# Designing a minibinder for a bAvd-like protein

Let's begin with the surface the binder covers. It is a largely helical face of a bAvd-like domain-containing protein from Desulfobacterales, where leucines and aromatic rings sit beside a few acidic side chains. Our binder is a helical miniprotein of 72 residues.

Here is the target: MTLQTGDIHALTRVYDLLLWIIPVLEKYPKTQKFLLADRIETGLLDIQDLLLQAVYTKQKLQALHQSNMRLEQIRFLIRLSKDLRFLGLKQYEHASGRVDEIGREIGGWIRHCRGRETQ

And here is the starting binder: SLTPEEEIVASPAYQKAKRKVERRLREKLKSLREKFLKGTGVEFSEIDDIFNKEGPGAAIIFLSKKLLEAVQ

In silico complex, binder last:
Amino acid sequence: MTLQTGDIHALTRVYDLLLWIIPVLEKYPKTQKFLLADRIETGLLDIQDLLLQAVYTKQKLQALHQSNMRLEQIRFLIRLSKDLRFLGLKQYEHASGRVDEIGREIGGWIRHCRGRETQ
Amino acid sequence: SLTPEEEIVASPAYQKAKRKVERRLREKLKSLREKFLKGTGVEFSEIDDIFNKEGPGAAIIFLSKKLLEAVQ
């Protein structure tokens, strides 16, 4: 399978979200940086690693499904951040929208891989 | 007008985050080159040069194309 525009779109969106969110996470209360902010940052970095792995391996679906599972955990933690008032409403809406975009890109990638498997 | 993205991108904190994220990405690309392109004549310095001049997306695309060529 050749690298497609969708593969790069998912990676680009994760990269861009990381650049935006890390400075925001640094402003979390000191006690929550270790428990909540670190988990969000690490989870997104793990998704980046999994998406890169999916580009270069034959077992793409495993890495893509793992990325989805991690992304849902991130969505929950971002919502929790808003509920605890570590994110303002605008920040939450922005982060949540970017997570949604990443999910759509991964989902499209999964469907593409499954289409090739049945053909 | 003030968007969350515009407010953050202008800051030194954003630039620090960029260096951190790019360092991890370079480390991963180096690992992938070692795993899949060792002995093919593709050196990490070539990937890193593209990364610096054209950005991480271009480096990822370059590495992908070299992997495809190596599989032939």
């Amino acid at each position: 399978m050749t690298l497609q525009t969708g593969d790069i779109h998912a990676l680009t969106r994760v990269y861009d979200l990381l650049l935006w969110i890390i400075p925001v996470l640094e402003k979390y209360p000191k006690t929550q940086k270790f428990l909540l902010a670190d988990r969000i940052e690490t989870g997104l970095l793990d998704i980046q690693d999994l998406l890169l792995q999916a580009v270069y391996t034959k077992q793409k679906l495993q890495a893509l499904h793992q990325s989805n599972m991690r992304l849902e955990q991130i969505r929950f933690l971002i919502r929790l951040s808003k509920d605890l008032r570590f994110l303002g409403l605008k920040q939450y809406e922005h982060a949540s929208g970017r997570v949604d975009e990443i999910g759509r890109e991964i989902g499209g990638w999964i469907r593409h891989c499954r289409g090739r498997e049945t053909q | 007008s003030l968007t969350p993205e515009e407010e953050i991108v202008a800051s030194p904190a954003y630039q620090k985050a960029k260096r951190k994220v790019e360092r991890r990405l370079r480390e991963k690309l180096k690992s992938l080159r070692e795993k899949f392109l060792k002995g093919t004549g593709v050196e990490f310095s070539e990937i890193d040069d593209i990364f610096n001049k054209e950005g991480p997306g271009a480096a990822i695309i370059f590495l992908s194309k070299k992997l495809l060529e190596a599989v032939q």

None of these binders has been made or tested, and every structure and outcome is computed.

The binder's first helix meets target Trp20 and Pro23. Its long second helix runs past target Leu19, Tyr15 and Leu45 toward Tyr56, and its fourth helix covers target Leu3, Ile8, Leu11 and Tyr56. We compare each variant with the baseline, the best design up to that point.

## Y14F

We try Y14F, and predicted binding holds about steady. Binder Tyr14, in the second helix, rests against target Leu19, and phenylalanine does the same. The hydroxyl seems to add little to this nonpolar contact. We leave the baseline as it is.

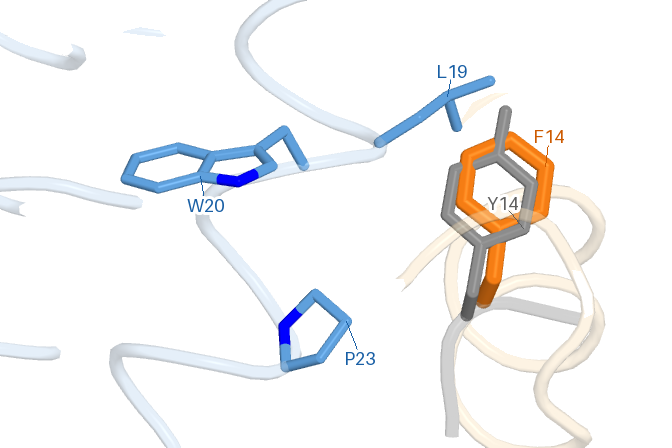
Y14F near target Leu19, Trp20 and Pro23, with the old side chain in gray, the new one in orange and target residues in blue. These views use one predicted model apiece and draw its polar contacts as dashes; the text counts only contacts that most of the models share.

## R24P

Now, when it comes to R24P, predicted binding gets worse. Binder Arg24 lies along target Leu45 and forms salt bridges with target Asp46 and Asp49. With proline, the model finds no reliable pose. Proline removes the charge and tends to disrupt a helix, and either could be responsible. We keep arginine.

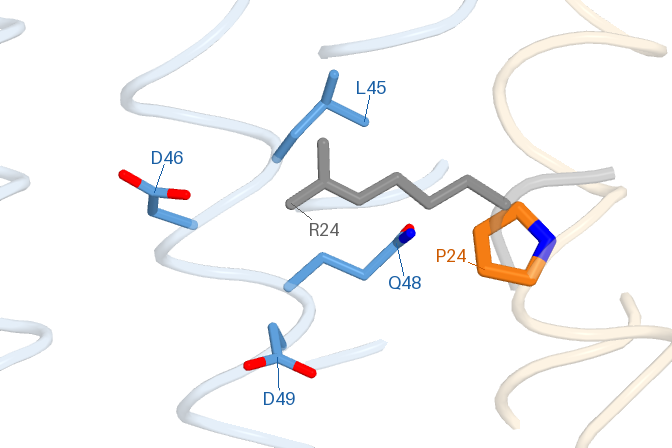
R24P with target Leu45, Asp46, Gln48 and Asp49.

## K20R and L32F

For the variant with K20R and L32F, the computed strength of binding shrinks. Both second-helix positions keep their partners: binder Arg20 pairs with target Glu41, and binder Phe32 touches target Tyr56. Elsewhere, binder Lys28 gains a salt bridge to target Asp49, while binder Arg24 loses its bridge to target Asp46 and binder Ser64 leaves target Leu3. We can't single out either mutation, and we take neither.

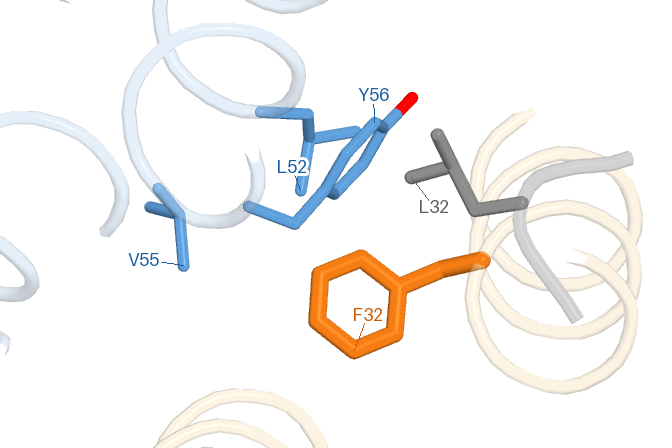
L32F with target Leu52, Val55 and Tyr56.

## E22M

With E22M in place, the target is predicted to be engaged less well than by the baseline. Binder Glu22, in the second helix, both touches target Tyr15 and hydrogen-bonds to it. The methionine variant has no dependable pose to inspect, but a likely reason is that its side chain is a poor partner for the tyrosine hydroxyl. Glutamate stays.

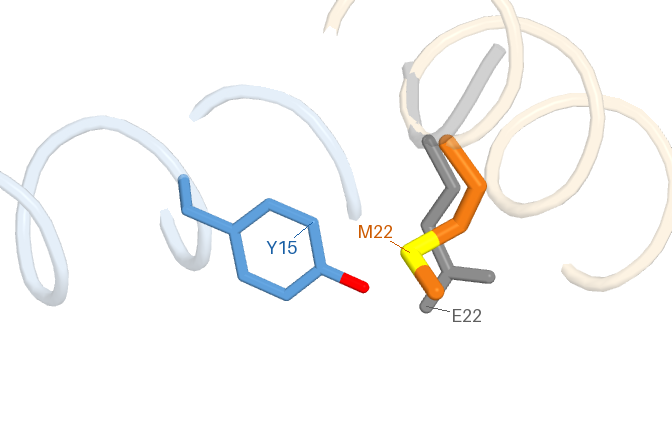
E22M beside target Tyr15.

## I8F

We try I8F, and binding rises sharply, according to the model. Binder Ile8, in the first helix, sits against target Trp20 and Pro23. Phenylalanine keeps those partners, while binder Ile61 loses touch with the target's own Ile8. A flat ring may fit tryptophan and proline well, though the contacts alone don't explain so large a gain. This becomes our baseline.

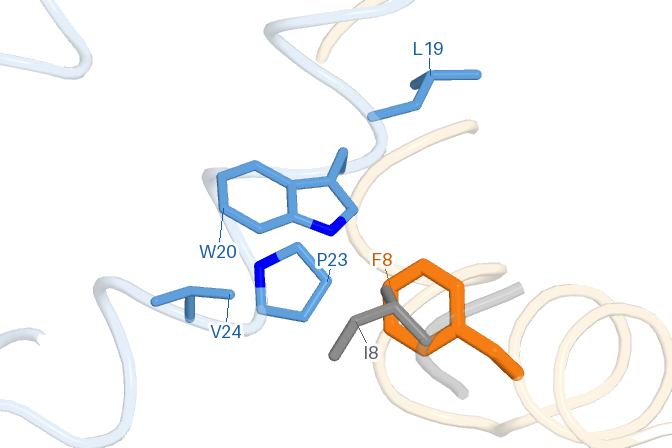
I8F with target Leu19, Trp20, Pro23 and Val24.

## F8G and L25M

When it comes to F8G together with L25M, predicted binding stays about where it was. Glycine gives up the ring's contacts with target Trp20 and Pro23. In the second helix, binder Leu25 touches target Tyr15 and Gln48, and methionine keeps only Gln48. These losses don't account for an even result, and we can't tell whether one mutation offsets the other. The baseline is unchanged.

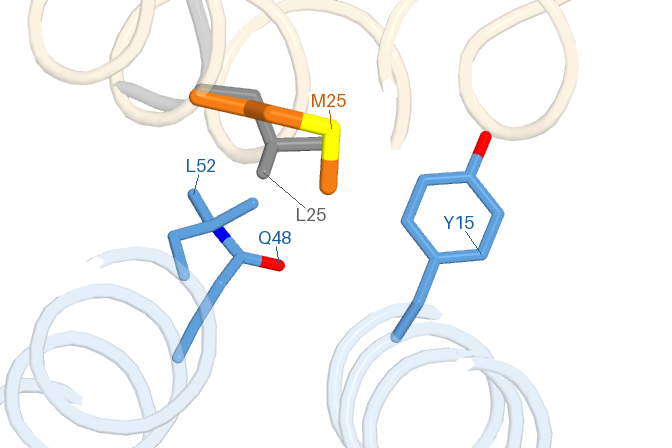
L25M with target Tyr15, Gln48 and Leu52.

## A10S

For the A10S variant, the modelled strength of binding falls. Neither alanine nor serine at this position in the binder's first helix makes a lasting contact with the target. Serine is less favorable in helices, so the cost may lie within the binder itself. We keep alanine.

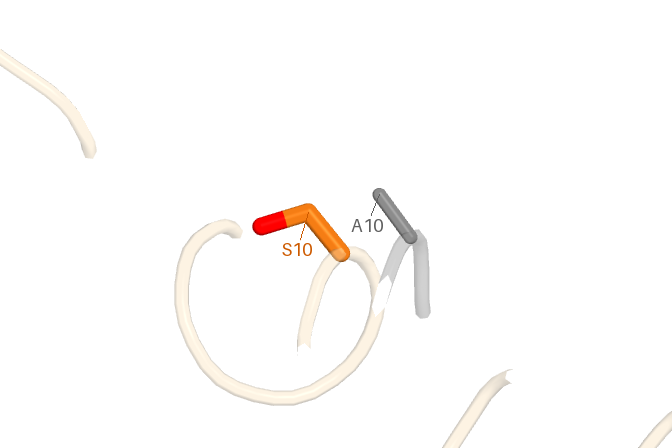
A10S, with no target residue near enough to be drawn.

## F8L

With F8L in place, the model has the target engaged less well than by the baseline. Binder Phe8 spans target Trp20 and Pro23, whereas leucine reaches only Trp20. That loss might matter, but the glycine variant loses both partners without a predicted penalty, so it is at most a partial explanation. Phenylalanine stays.

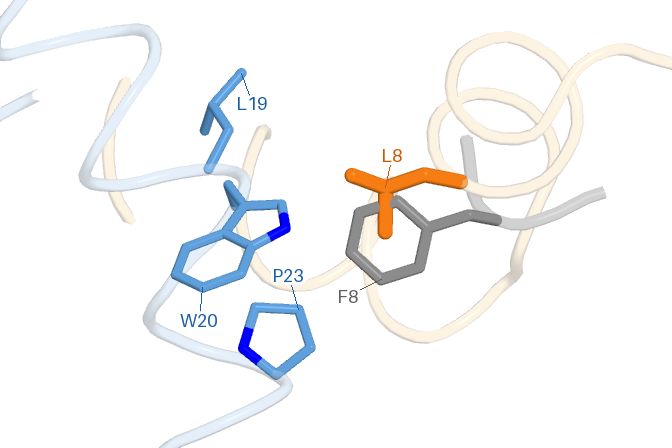
F8L with target Leu19, Trp20 and Pro23.

## F8H and L63I

We try F8H with L63I, and predicted binding drops. Histidine keeps target Trp20 and Pro23 and adds a hydrogen bond to the Trp20 backbone. In the fourth helix, however, isoleucine loses the contact that binder Leu63 makes with target Tyr56. Binder Lys28 also comes away from target Asp49 and Leu52. Either mutation could be responsible, and both are set aside.

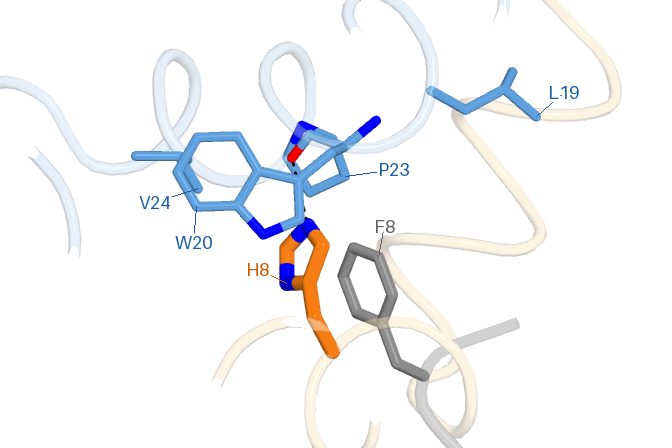
F8H with target Leu19, Trp20, Pro23 and Val24.

## K18R

Now, with K18R, predicted binding gets worse. Binder Lys18, in the second helix, leans on target Leu19, presumably through its hydrocarbon stem. Arginine has the same charge and the same partner, so the contacts leave this decline unexplained. We stay with lysine.

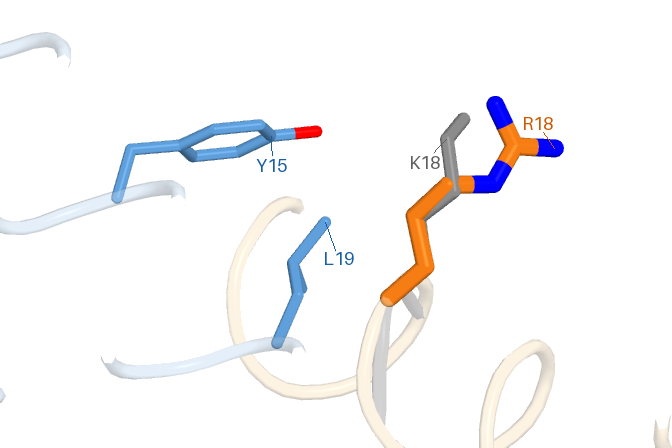
K18R with target Tyr15 and Leu19.

## R24L

For the R24L variant, the predicted strength of binding shrinks a great deal. Leucine still touches target Leu45, but cannot form the salt bridge that binder Arg24 makes with target Asp49. The pose shifts, with binder Lys28 leaving target Asp49 and binder Ile60 leaving target Leu52. Leucine suits a helix, so this result and the proline one together suggest that the charge matters. Arginine stays.

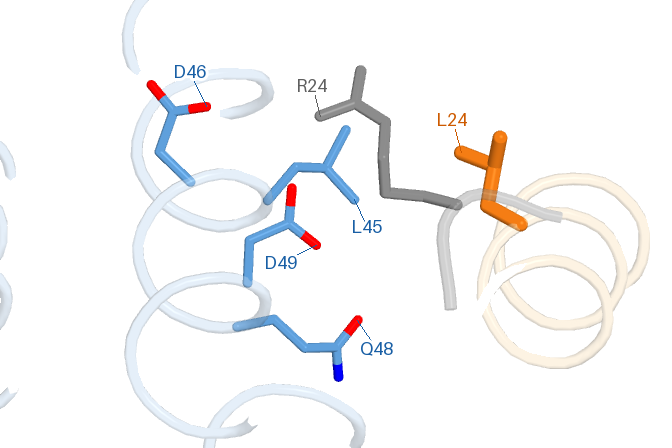
R24L with target Leu45, Asp46, Gln48 and Asp49.

## P56Y

With P56Y in place, the target is engaged far less well than by the baseline, the model predicts. Binder Pro56, at the start of the fourth helix, rests on target Tyr15. Tyrosine keeps that contact and adds target Leu11, so the contacts don't explain the drop. Perhaps proline helps start the helix, or the larger ring crowds this spot. We keep proline.

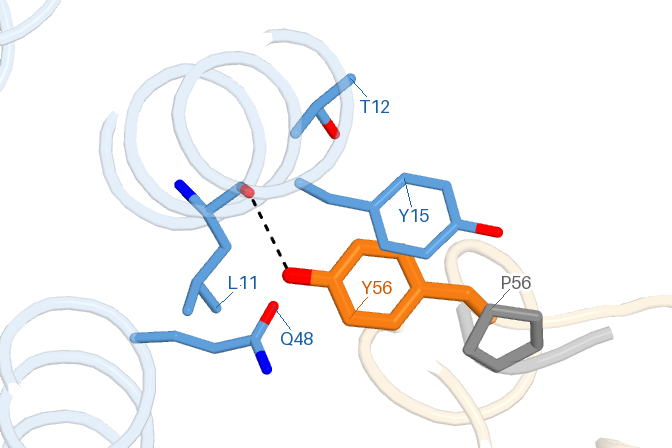
P56Y with target Leu11, Thr12, Tyr15 and Gln48.

## G57M

We try G57M, and binding rises, by the model's account. Binder Gly57, in the fourth helix, has no stable contact with the target. Methionine reaches target Ile8, Leu11, Thr12 and Tyr15, and binder Ile61 regains target Ile8. A flexible, nonpolar side chain appears to cover surface that glycine leaves bare. Met57 joins Phe8 in the new baseline.

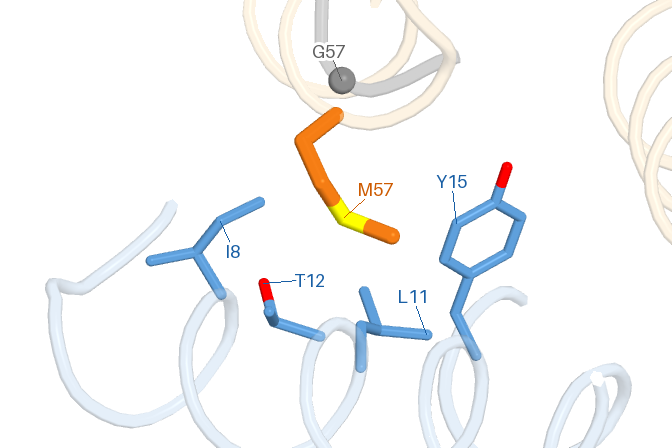
G57M with target Ile8, Leu11, Thr12 and Tyr15.

## F8V

When it comes to F8V, predicted binding stays roughly where it was. Valine touches target Trp20 and Pro23, as the ring does. Nearby, binder Pro4 gains a backbone hydrogen bond to target Trp20, and binder Glu5 pairs with target Arg98. Those gains may balance losses farther away, at target Asp46 and Leu52. Size alone evidently doesn't govern this position, and we keep Phe8.

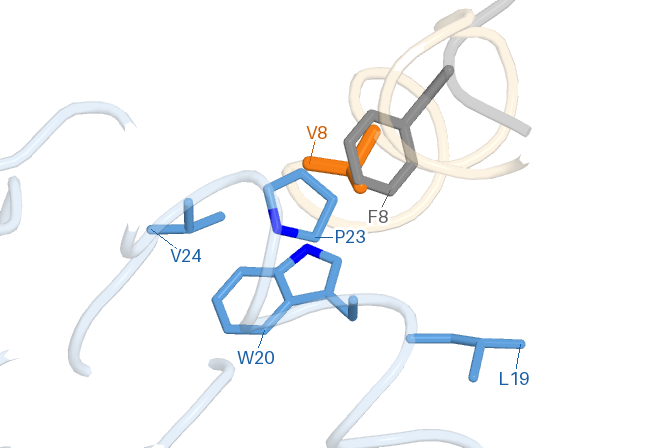
F8V with target Leu19, Trp20, Pro23 and Val24.

## L32V and M57W

For the variant with L32V and M57W, the computed strength of binding persists. Valine keeps target Tyr56 but loses target Leu52. Tryptophan covers target Leu11, Thr12 and Tyr15 as methionine does, but misses target Ile8. Around them contacts are traded, with binder Leu29 reaching target Tyr56 as binder Phe36 leaves it. The pair seems tolerated, but we don't carry it forward.

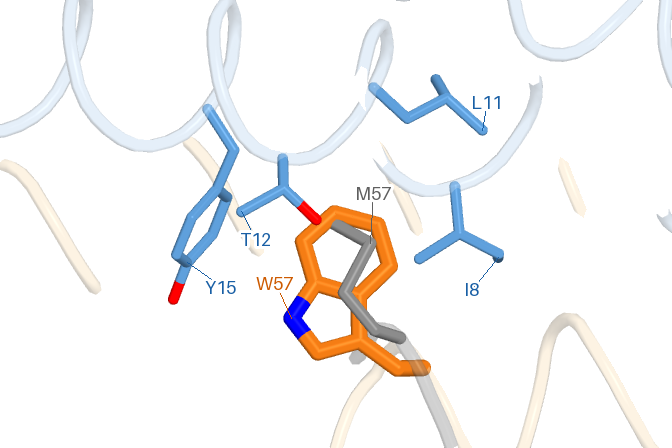
M57W with target Ile8, Leu11, Thr12 and Tyr15.

## Y14N

With Y14N in place, predicted engagement of the target is weaker than the baseline's. Binder Tyr14 lies against target Leu19, but the short, polar asparagine only grazes Leu19 and Pro23. Binder Met57 also loses target Ile8. Since phenylalanine is tolerated here, the ring is probably the useful part. We keep tyrosine.

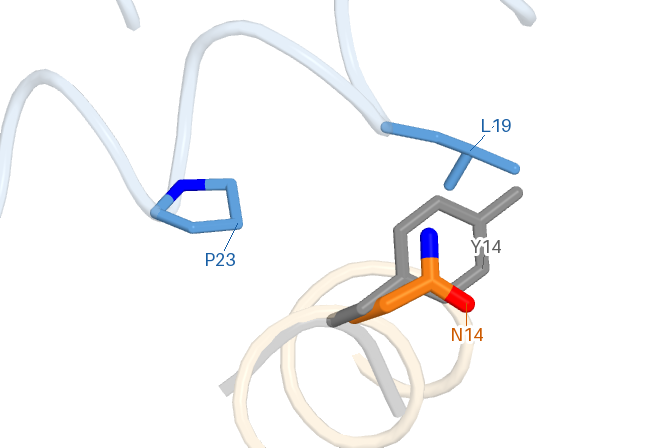
Y14N with target Leu19 and Pro23.

## V21A and L32M

We try V21A with L32M, and modelled binding drops steeply. Binder Val21, in the second helix, nestles among target Tyr15, Leu18 and Leu19, while binder Leu32 touches target Leu52 and Tyr56. The variant has no trustworthy pose. Alanine could leave a gap in that hydrophobic cluster, but we can't separate its effect from methionine's. We take neither.

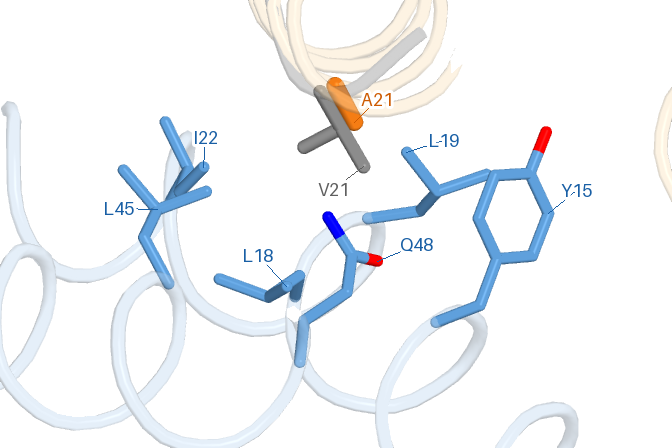
V21A, with the variant laid onto the earlier design's pose, near target Tyr15, Leu18, Leu19 and Ile22.

## E22N and L67Y

Now, when it comes to E22N with L67Y, predicted binding gets better. Asparagine keeps glutamate's contact and hydrogen bond with target Tyr15, so that bond apparently needs no charge. In the fourth helix, tyrosine touches target Tyr56, as leucine does. Binder Ser64 gains contact and a backbone hydrogen bond with that same residue, while binder Ile60 loses target Leu11. The gain belongs to the pair, and both enter the baseline.

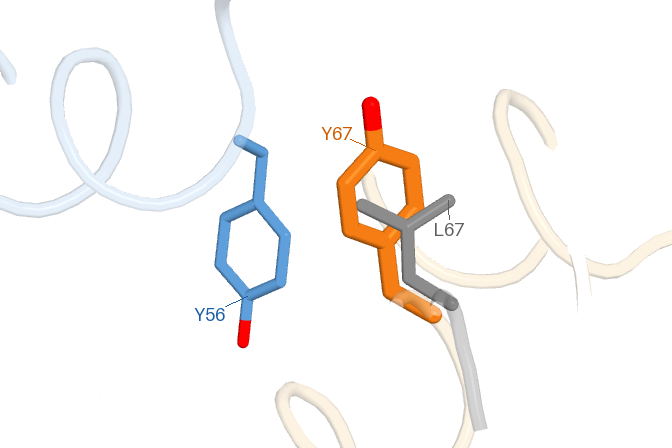
L67Y beside target Tyr56.

## Y67L

For the Y67L variant, the predicted strength of binding is about the same. The restored leucine still touches target Tyr56. Binder Ser64 and Phe36 lose their contacts with that residue, and binder Ile60 regains target Leu11. Since Asn22 remains, it may supply much of the preceding gain, with the ring at binder position 67 being optional. The baseline keeps Tyr67.

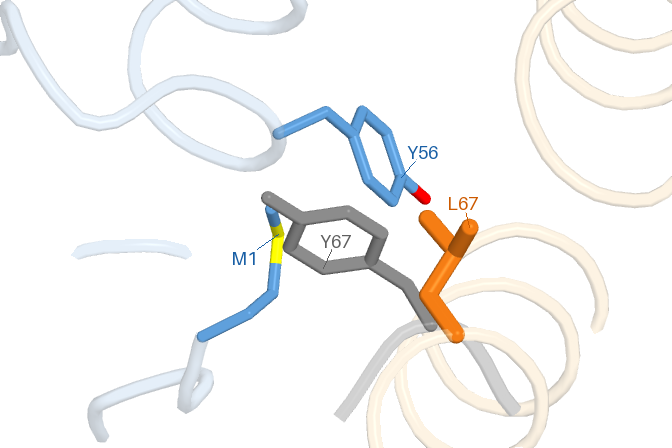
Y67L with target Met1 and Tyr56.

## What this target wants

Our best design carries I8F, E22N, G57M and L67Y. It is predicted to bind far better than the starting binder, and the model is confident of its interface.

Here is its sequence: SLTPEEEFVASPAYQKAKRKVNRRLREKLKSLREKFLKGTGVEFSEIDDIFNKEGPMAAIIFLSKKYLEAVQ

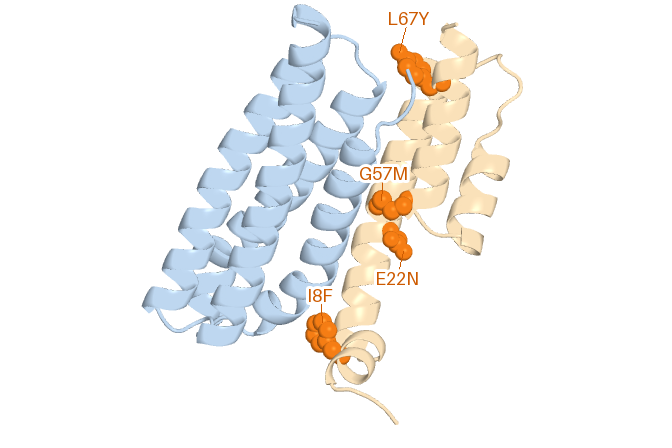
The whole final complex, with the target in pale blue, the binder in pale orange and the side chains that differ from the start as orange spheres.

The predictions favor nonpolar cover around target Tyr15 and Leu19. That means an aromatic ring at binder position 14, probably valine at 21, and methionine at 57 reaching across target Ile8, Leu11 and Thr12. Against target Trp20 and Pro23, phenylalanine at binder position 8 gives a large predicted gain, though valine matches it in a later baseline. Around target Tyr56, the design keeps binder Leu32, Phe36 and Leu63, and either tyrosine or leucine serves at 67.

Among polar contacts, the predictions favor arginine at binder position 24, facing target Asp49, and a side chain at 22, such as asparagine, that can hydrogen-bond to target Tyr15. Binder Lys20 and Lys28 complete the charge pairing with target Glu41 and Asp49.

They argue against replacing binder Arg24 or that hydrogen-bonding partner with nonpolar residues, against asparagine at 14 or leucine at 8, and against tyrosine in place of binder Pro56. Even mild changes such as A10S and K18R carry a predicted cost, so keeping the same contacts is no guarantee of keeping the same predicted binding.